# A helical minibinder against acyl carrier protein

The target was acyl carrier protein from Flavobacteriaceae.

Target sequence: MKDKIAQFIIEHLANETLATIDGNEDLLGNGIIDSLGMMQLINYIENEAGIQIPPQDMVLENFMTIENMMAYITSSKEHKTRPQ

Starting binder: SEEESSEASEERLRRKILRYMEKMEEFVAMYVRRSIEELEEEGEEVSEEEIEEIIEEGREIAERSLRRKVRALLRQ

Predicted structure:
């Protein structure tokens, strides 16, 4: 899932050729994803992960880095099996 | 160079904050749109007063997130 998000950003949202994206790269603060790219990215994540992101979760902290996105997706699905 | 690295660092921070502010506006717009759609799917009529409340809620959420991030950046 992490690799799919990175590939989608590389192919569709980044304005330069990138081979990889570091999971802690600040995609929003460093201008990797421009202003219209957030809606496309959120739609991609919803479809690929099979989740619906509620309005209150559409905040900078959840989508700043790929690691933040993965933590959000995992938390959104956390209630499926494993107690911690 | 060395004598300009502090100014360059501050300018990068300023640009980063401005990009966050632009993204905040995009997140507020998405919050408002999705919130109204949820109410309409439930069969509710959305009044102008409710729209104003939704806008204020979206701004509050986005501003708190931005304020936390900016404070963390400034503390270093």
């Amino acid at each position: 899932m992490k690799d799919k998000i990175a590939q989608f950003i590389i192919e569709h949202l980044a304005n330069e050729t990138l081979a990889t994206i570091d999971g802690n790269e600040d995609l929003l603060g460093n201008g990797i994803i421009d202003s219209l790219g957030m809606m496309q990215l959120i739609n991609y994540i919803e479809n690929e992960a099979g989740i619906q992101i509620p309005p209150q979760d559409m905040v900078l902290e959840n989508f700043m880095t790929i690691e933040n996105m993965m933590a959000y997706i995992t938390s959104s699905k956390e209630h499926k099996t494993r107690p911690q | 160079s060395e004598e300009e690295s502090s100014e360059a660092s501050e300018e990068r921070l300023r640009r980063k904050i401005l990009r966050y502010m632009e993204k905040m506006e995009e997140f507020v717009a998405m919050y408002v749109r999705r919130s109204i759609e949820e109410l309409e799917e439930e069969g509710e009529e959305v009044s102008e007063e409710e729209i104003e409340e939704i806008i204020e809620e979206g701004r509050e959420i986005a501003e708190r997130s931005l304020r936390r991030k900016v404070r963390a950046l400034l503390r270093q």

Every structure and binding outcome here was predicted by computer, and none was measured.

## Helix 1 and the target's methionines

The first step was K23I, in binder helix 1, where the lysine lay against target L28 and hydrogen-bonded to the backbone of I33 and D34. Affinity probably rose above that of the starting design, and the variant became the baseline. The isoleucine met target L28, S35, M38 and M39, suggesting that this largely greasy patch preferred a branched hydrocarbon to a charged amine.

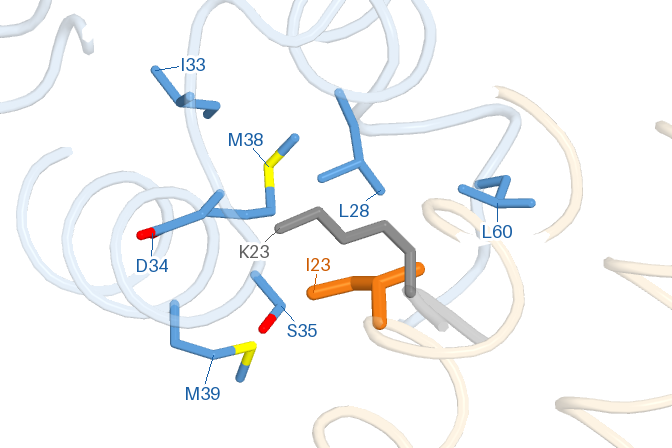
K23I near target L28, D34, S35, M38 and M39, with the old side chain gray, the new one orange and target residues blue. Each close-up shows one of several predicted models, with close polar atoms joined by dashes; a bond that most other predictions lack is treated as absent in the text.

Y20S replaced a tyrosine that hydrogen-bonded to target D26 and covered L28, G29 and L60. Affinity was estimated to be far lower than the baseline's, and the mutation was dropped. No reliable bound arrangement emerged. Serine kept a hydroxyl but presumably lacked the ring's reach and packing surface.

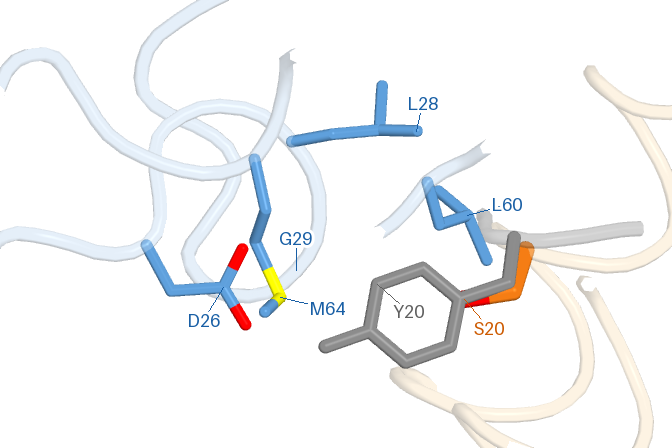
Y20S overlaid on the earlier pose, beside target D26, L28, G29 and L60.

Next came F27E, S35I and K69F. Binder F27 had rested on target M39, I42, M58 and V59, binder S35 had grazed target P55, and binder K69 had leaned on target L60 and M64. The predicted effect was to weaken binding greatly, so none was kept. The binder could not be placed with confidence. A carboxylate among hydrophobic side chains was the obvious suspect, though the other mutations may have contributed.

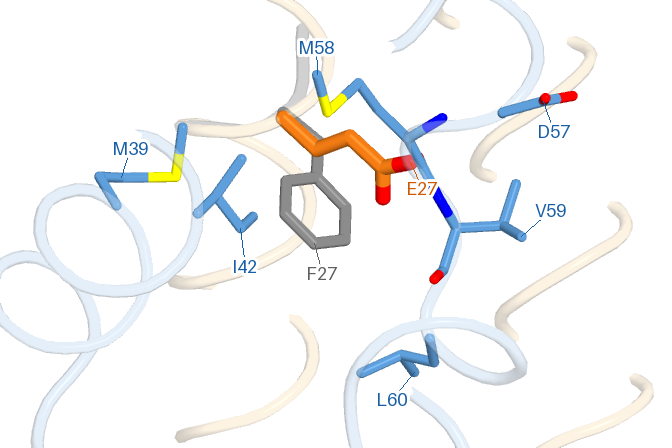
F27E overlaid on the earlier pose, near target M39, I42, M58 and V59.

F27L changed the same phenylalanine, together with R34K, whose arginine formed a salt bridge with target E46 and a hydrogen bond to the I53 backbone. Affinity probably climbed above the baseline, and both were carried forward. The leucine sat against target M38, M58, V59 and L60, while the lysine kept the polar links and added packing on target I53, P55 and M58. Either might have improved the fit.

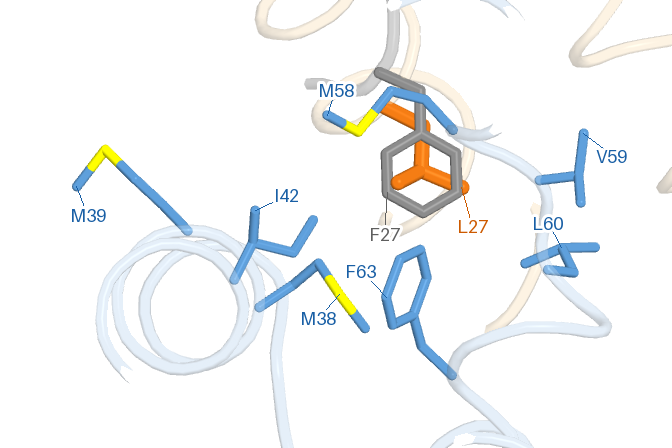
F27L among target M38, M58, V59, L60 and F63.

## Along and around helix 1

E26H and Y31V altered a glutamate lying on target S35 and M39 and a tyrosine lying on target P55 and Q56. Estimated affinity was far below the baseline's, and the pair was discarded. With no dependable pose the cause stayed uncertain, but valine, short and a mediocre helix former, may have served poorly in place of the ring.

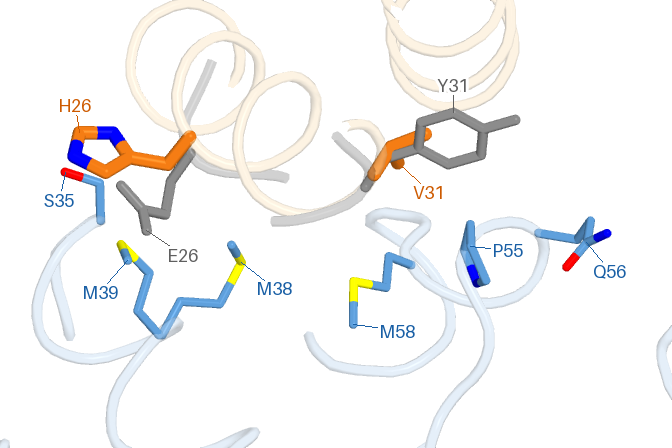
E26H and Y31V with target S35, M39, P55 and Q56.

L18E changed a leucine that had no lasting contact with the target. Its computed effect was to leave binding about as it was, so the baseline stood. The glutamate also stayed clear of the target, which probably explained the tolerance, although binder M30 lost touch with target M39.

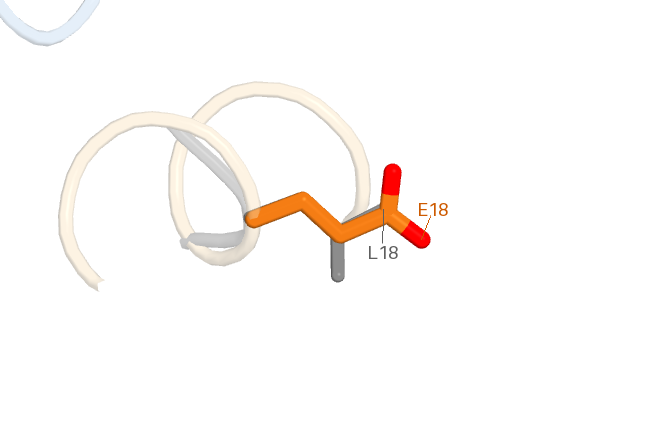
L18E, with no target residue near enough to draw.

K34I removed the lysine that paired with target E46, bonded to the I53 backbone and lay along P55 and M58. Affinity probably sank far below the baseline, and the lysine stayed. No convincing complex was found. Isoleucine could supply neither salt bridge nor side-chain hydrogen bond, so this site appeared to need a long, positively charged residue.

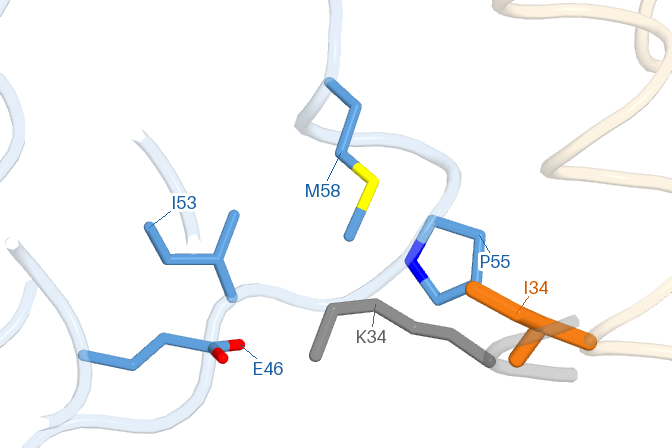
K34I facing target E46, I53, P55 and M58.

Next door, R33K replaced an arginine without a regular partner on the target. Affinity was estimated to be close to the baseline's, and the mutation was not adopted. The lysine found no partner either, though binder L27 picked up target F63. Exchanging like charges outside the contact surface seemed to matter little.

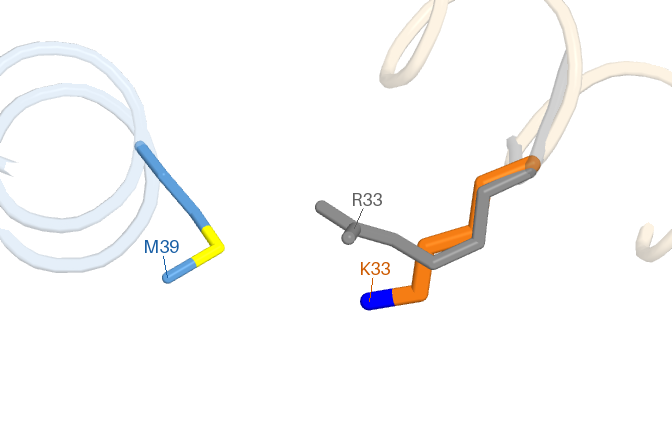
R33K beside target M39.

L27P and Y31E took away the leucine on target M38, M58, V59 and L60 and the tyrosine on target P55 and Q56. Their modelled effect was to weaken binding severely, and both were rejected. The binder had no trustworthy placement. Proline could have distorted the helix, and glutamate could have lost the ring's packing.

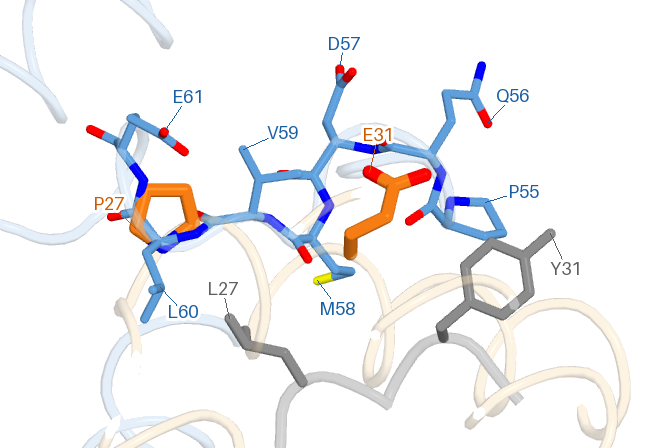
L27P and Y31E overlaid on the earlier pose, along target P55 through E61.

E26D shortened the glutamate that touched target S35 and M39. Affinity probably fell below the baseline, which was retained. The aspartate reached only target S35. Holding the charge nearer the backbone may have been awkward beside this methionine-rich surface, and aspartate is also less comfortable in a helix.

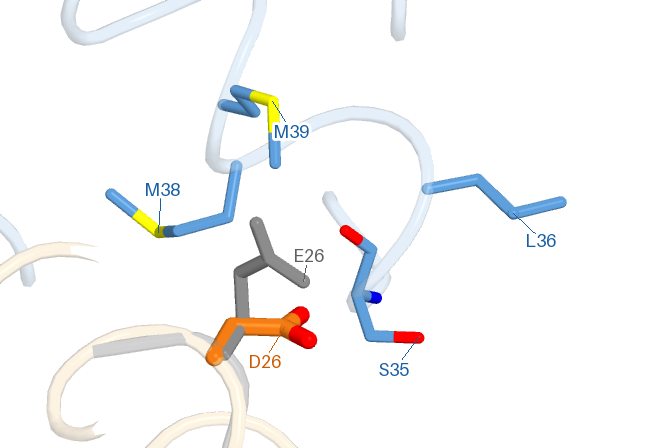
E26D near target S35, L36, M38 and M39.

## Where both helices meet the target

The next step combined K16Q, K34V and S65R. Binder K16 had touched target G29, and binder K34 had held target E46 and I53. In helix 2, S65 had nestled against target V59, hydrogen-bonding to E61 and the L60 backbone. Affinity was estimated to be far lower, and the baseline was unchanged. No credible pose remained. Losing the lysine at 34 echoed K34I, but arginine might also have crowded the serine's site.

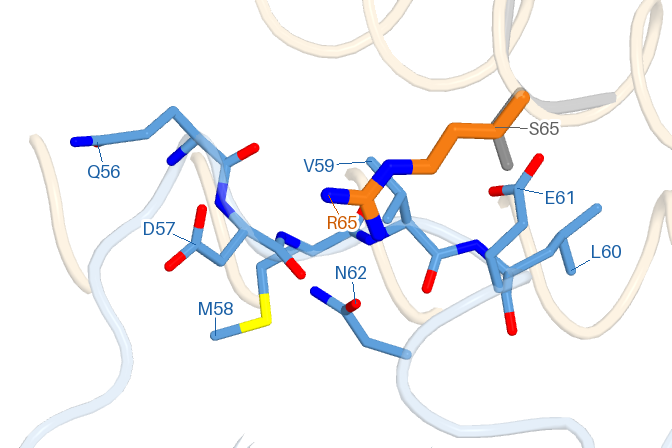
S65R overlaid on the earlier pose, near target V59, L60 and E61.

Y20K, R33V and E38D changed the tyrosine spanning target D26, L28, G29 and L60, the unengaged arginine, and a glutamate resting on target P55. Together they were predicted to weaken binding and were set aside. Binder K20 made only a salt bridge to target D26, the valine reached target M39, and the aspartate just brushed target I53 and P55. The new ion pair plausibly failed to repay the lost packing.

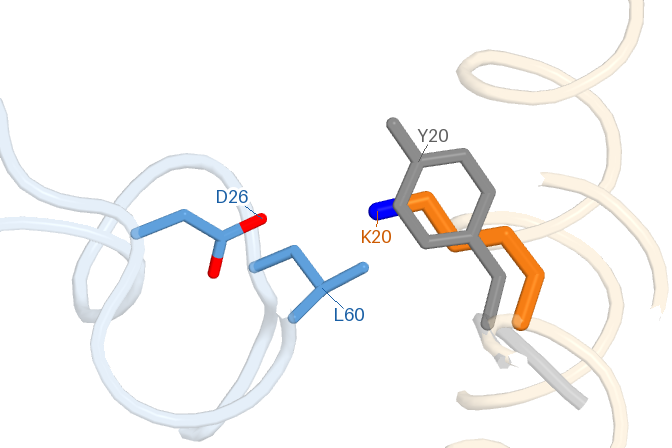
Y20K with target D26 and L60, the old binder overlaid on the new pose.

L27F, S65A and Q76D altered the leucine in the hydrophobic patch, the serine bonded to target L60 and E61, and the binder's free terminal glutamine. Affinity probably dropped below the baseline, so none survived. The phenylalanine kept the leucine's partners and added target F63, but binder I23 lost target D34 and L60. The alanine gave up the serine's hydrogen bonds, and the aspartate made no stable contact. Either ring bulk or the missing hydroxyl could have been responsible.

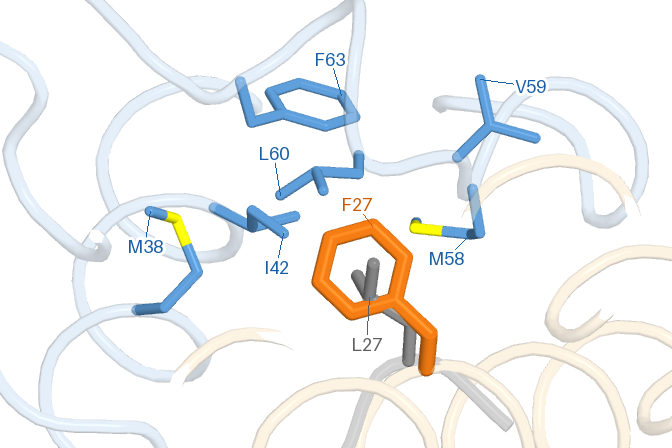
L27F among target M38, M58, V59, L60 and F63.

E26A and K69T replaced the glutamate on target S35 and M39 and the lysine on target M64. Affinity was estimated to be far higher, and this variant became the baseline. The alanine still touched target S35, and the threonine covered target L60 and M64. Binder E22 gained a backbone hydrogen bond to target S35 and binder M24 reached target L60, while binder Y31 lost target Q56. Trimming long, charged side chains may have let the helices settle closer, though neither mutation was tested alone.

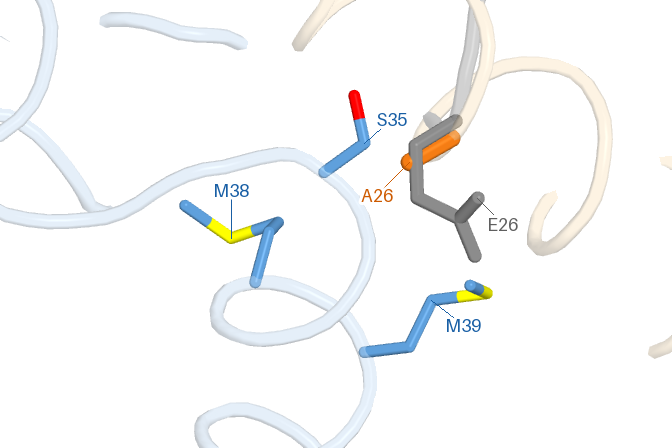
E26A beside target S35, M38 and M39.

## The interface rim and the hydrophobic patch

A29F enlarged an alanine that had made no persistent target contact. The predicted effect was to leave binding essentially unchanged, and the alanine was kept. The ring did reach target M39, but perhaps too peripherally to add much.

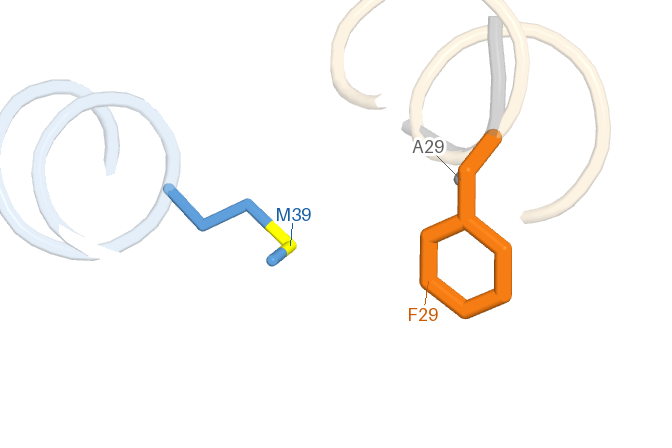
A29F next to target M39.

K16Q, S65I and R68N changed the lysine on target G29, the serine against target V59, L60 and E61, and an arginine salt-bridged to that same E61. Affinity probably fell far below the baseline, and the set was abandoned. The modelling gave no secure pose. Disrupting the polar links to target E61 was a plausible cause, although K16Q could not be cleared.

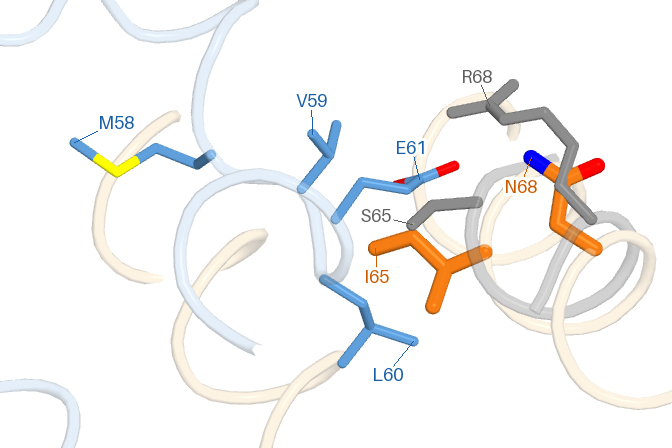
S65I and R68N overlaid on the earlier pose, near target M58, V59, L60 and E61.

L13K, M30L and I61V involved a leucine away from the interface, a methionine on target M39, I42 and M58, and an isoleucine skimming target Q56 and V59. Estimated affinity was higher than the baseline's, and all were carried forward. The lysine stayed unengaged, the new leucine kept the methionine's partners, and the valine lightly touched target Q56, M58 and V59. Binder I23 and L27 lost target M38. These contacts did not explain the gain.

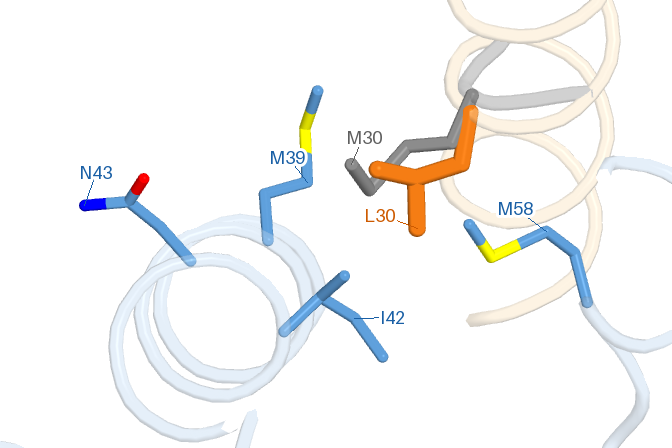
M30L with target M39, I42, N43 and M58.

E37Q and R75A neutralized binder residues that had no consistent target contact. Their computed effect was to leave binding much as it was, and the baseline stood. Neither new side chain engaged the target, which likely explained the result, though binder K34 gained a hydrogen bond to target Q52.

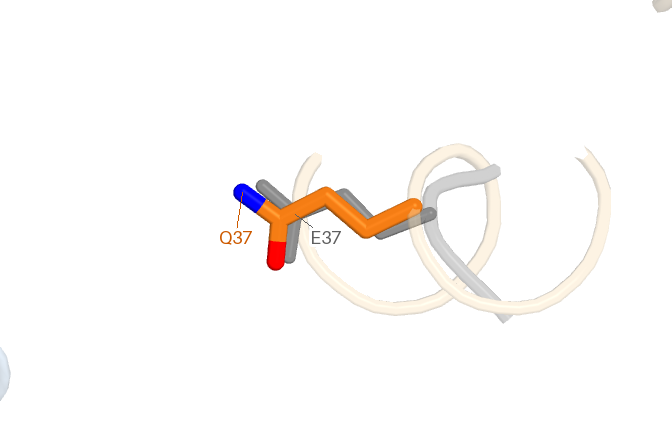
E37Q, with no target residue close enough to show.

## The whole interface

The best design carried L13K, K23I, E26A, F27L, M30L, R34K, I61V and K69T. It was predicted to bind far better than the starting binder, with a confidently modelled interface.

Final binder: SEEESSEASEERKRRKILRYMEIMEALVALYVRKSIEELEEEGEEVSEEEIEEIIEEGREVAERSLRRTVRALLRQ

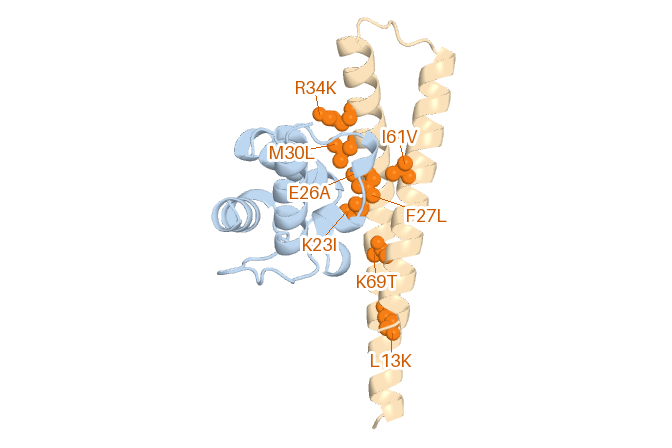
The final complex, with the target pale blue, the binder pale orange and side chains that differ from the start as orange spheres.

The predictions favored an aliphatic stripe on binder helix 1, with I23, L27 and L30 covering target L28, M39, I42 and M58 through L60. Tyrosines flanked it, binder Y20 over target D26 and L28, and binder Y31 on target P55. Small, uncharged residues at binder positions 26 and 69 were favored as a pair. Around this core, the preferred polar anchors were a long cation at binder 34 for target E46, and binder S65 and R68 for target E61. Single mutations supported the choices at 20, 23 and 34, whereas the others rested on combined changes.

The predictions argued against serine at binder 20, aspartate at 26 and a branched hydrophobe at 34. Less directly, they discouraged charge or proline at 27, loss of the ring at 31, and bulk at 65. Binder positions 18, 29, 33, 37 and 75 tolerated substitution but showed no clear predicted benefit from it.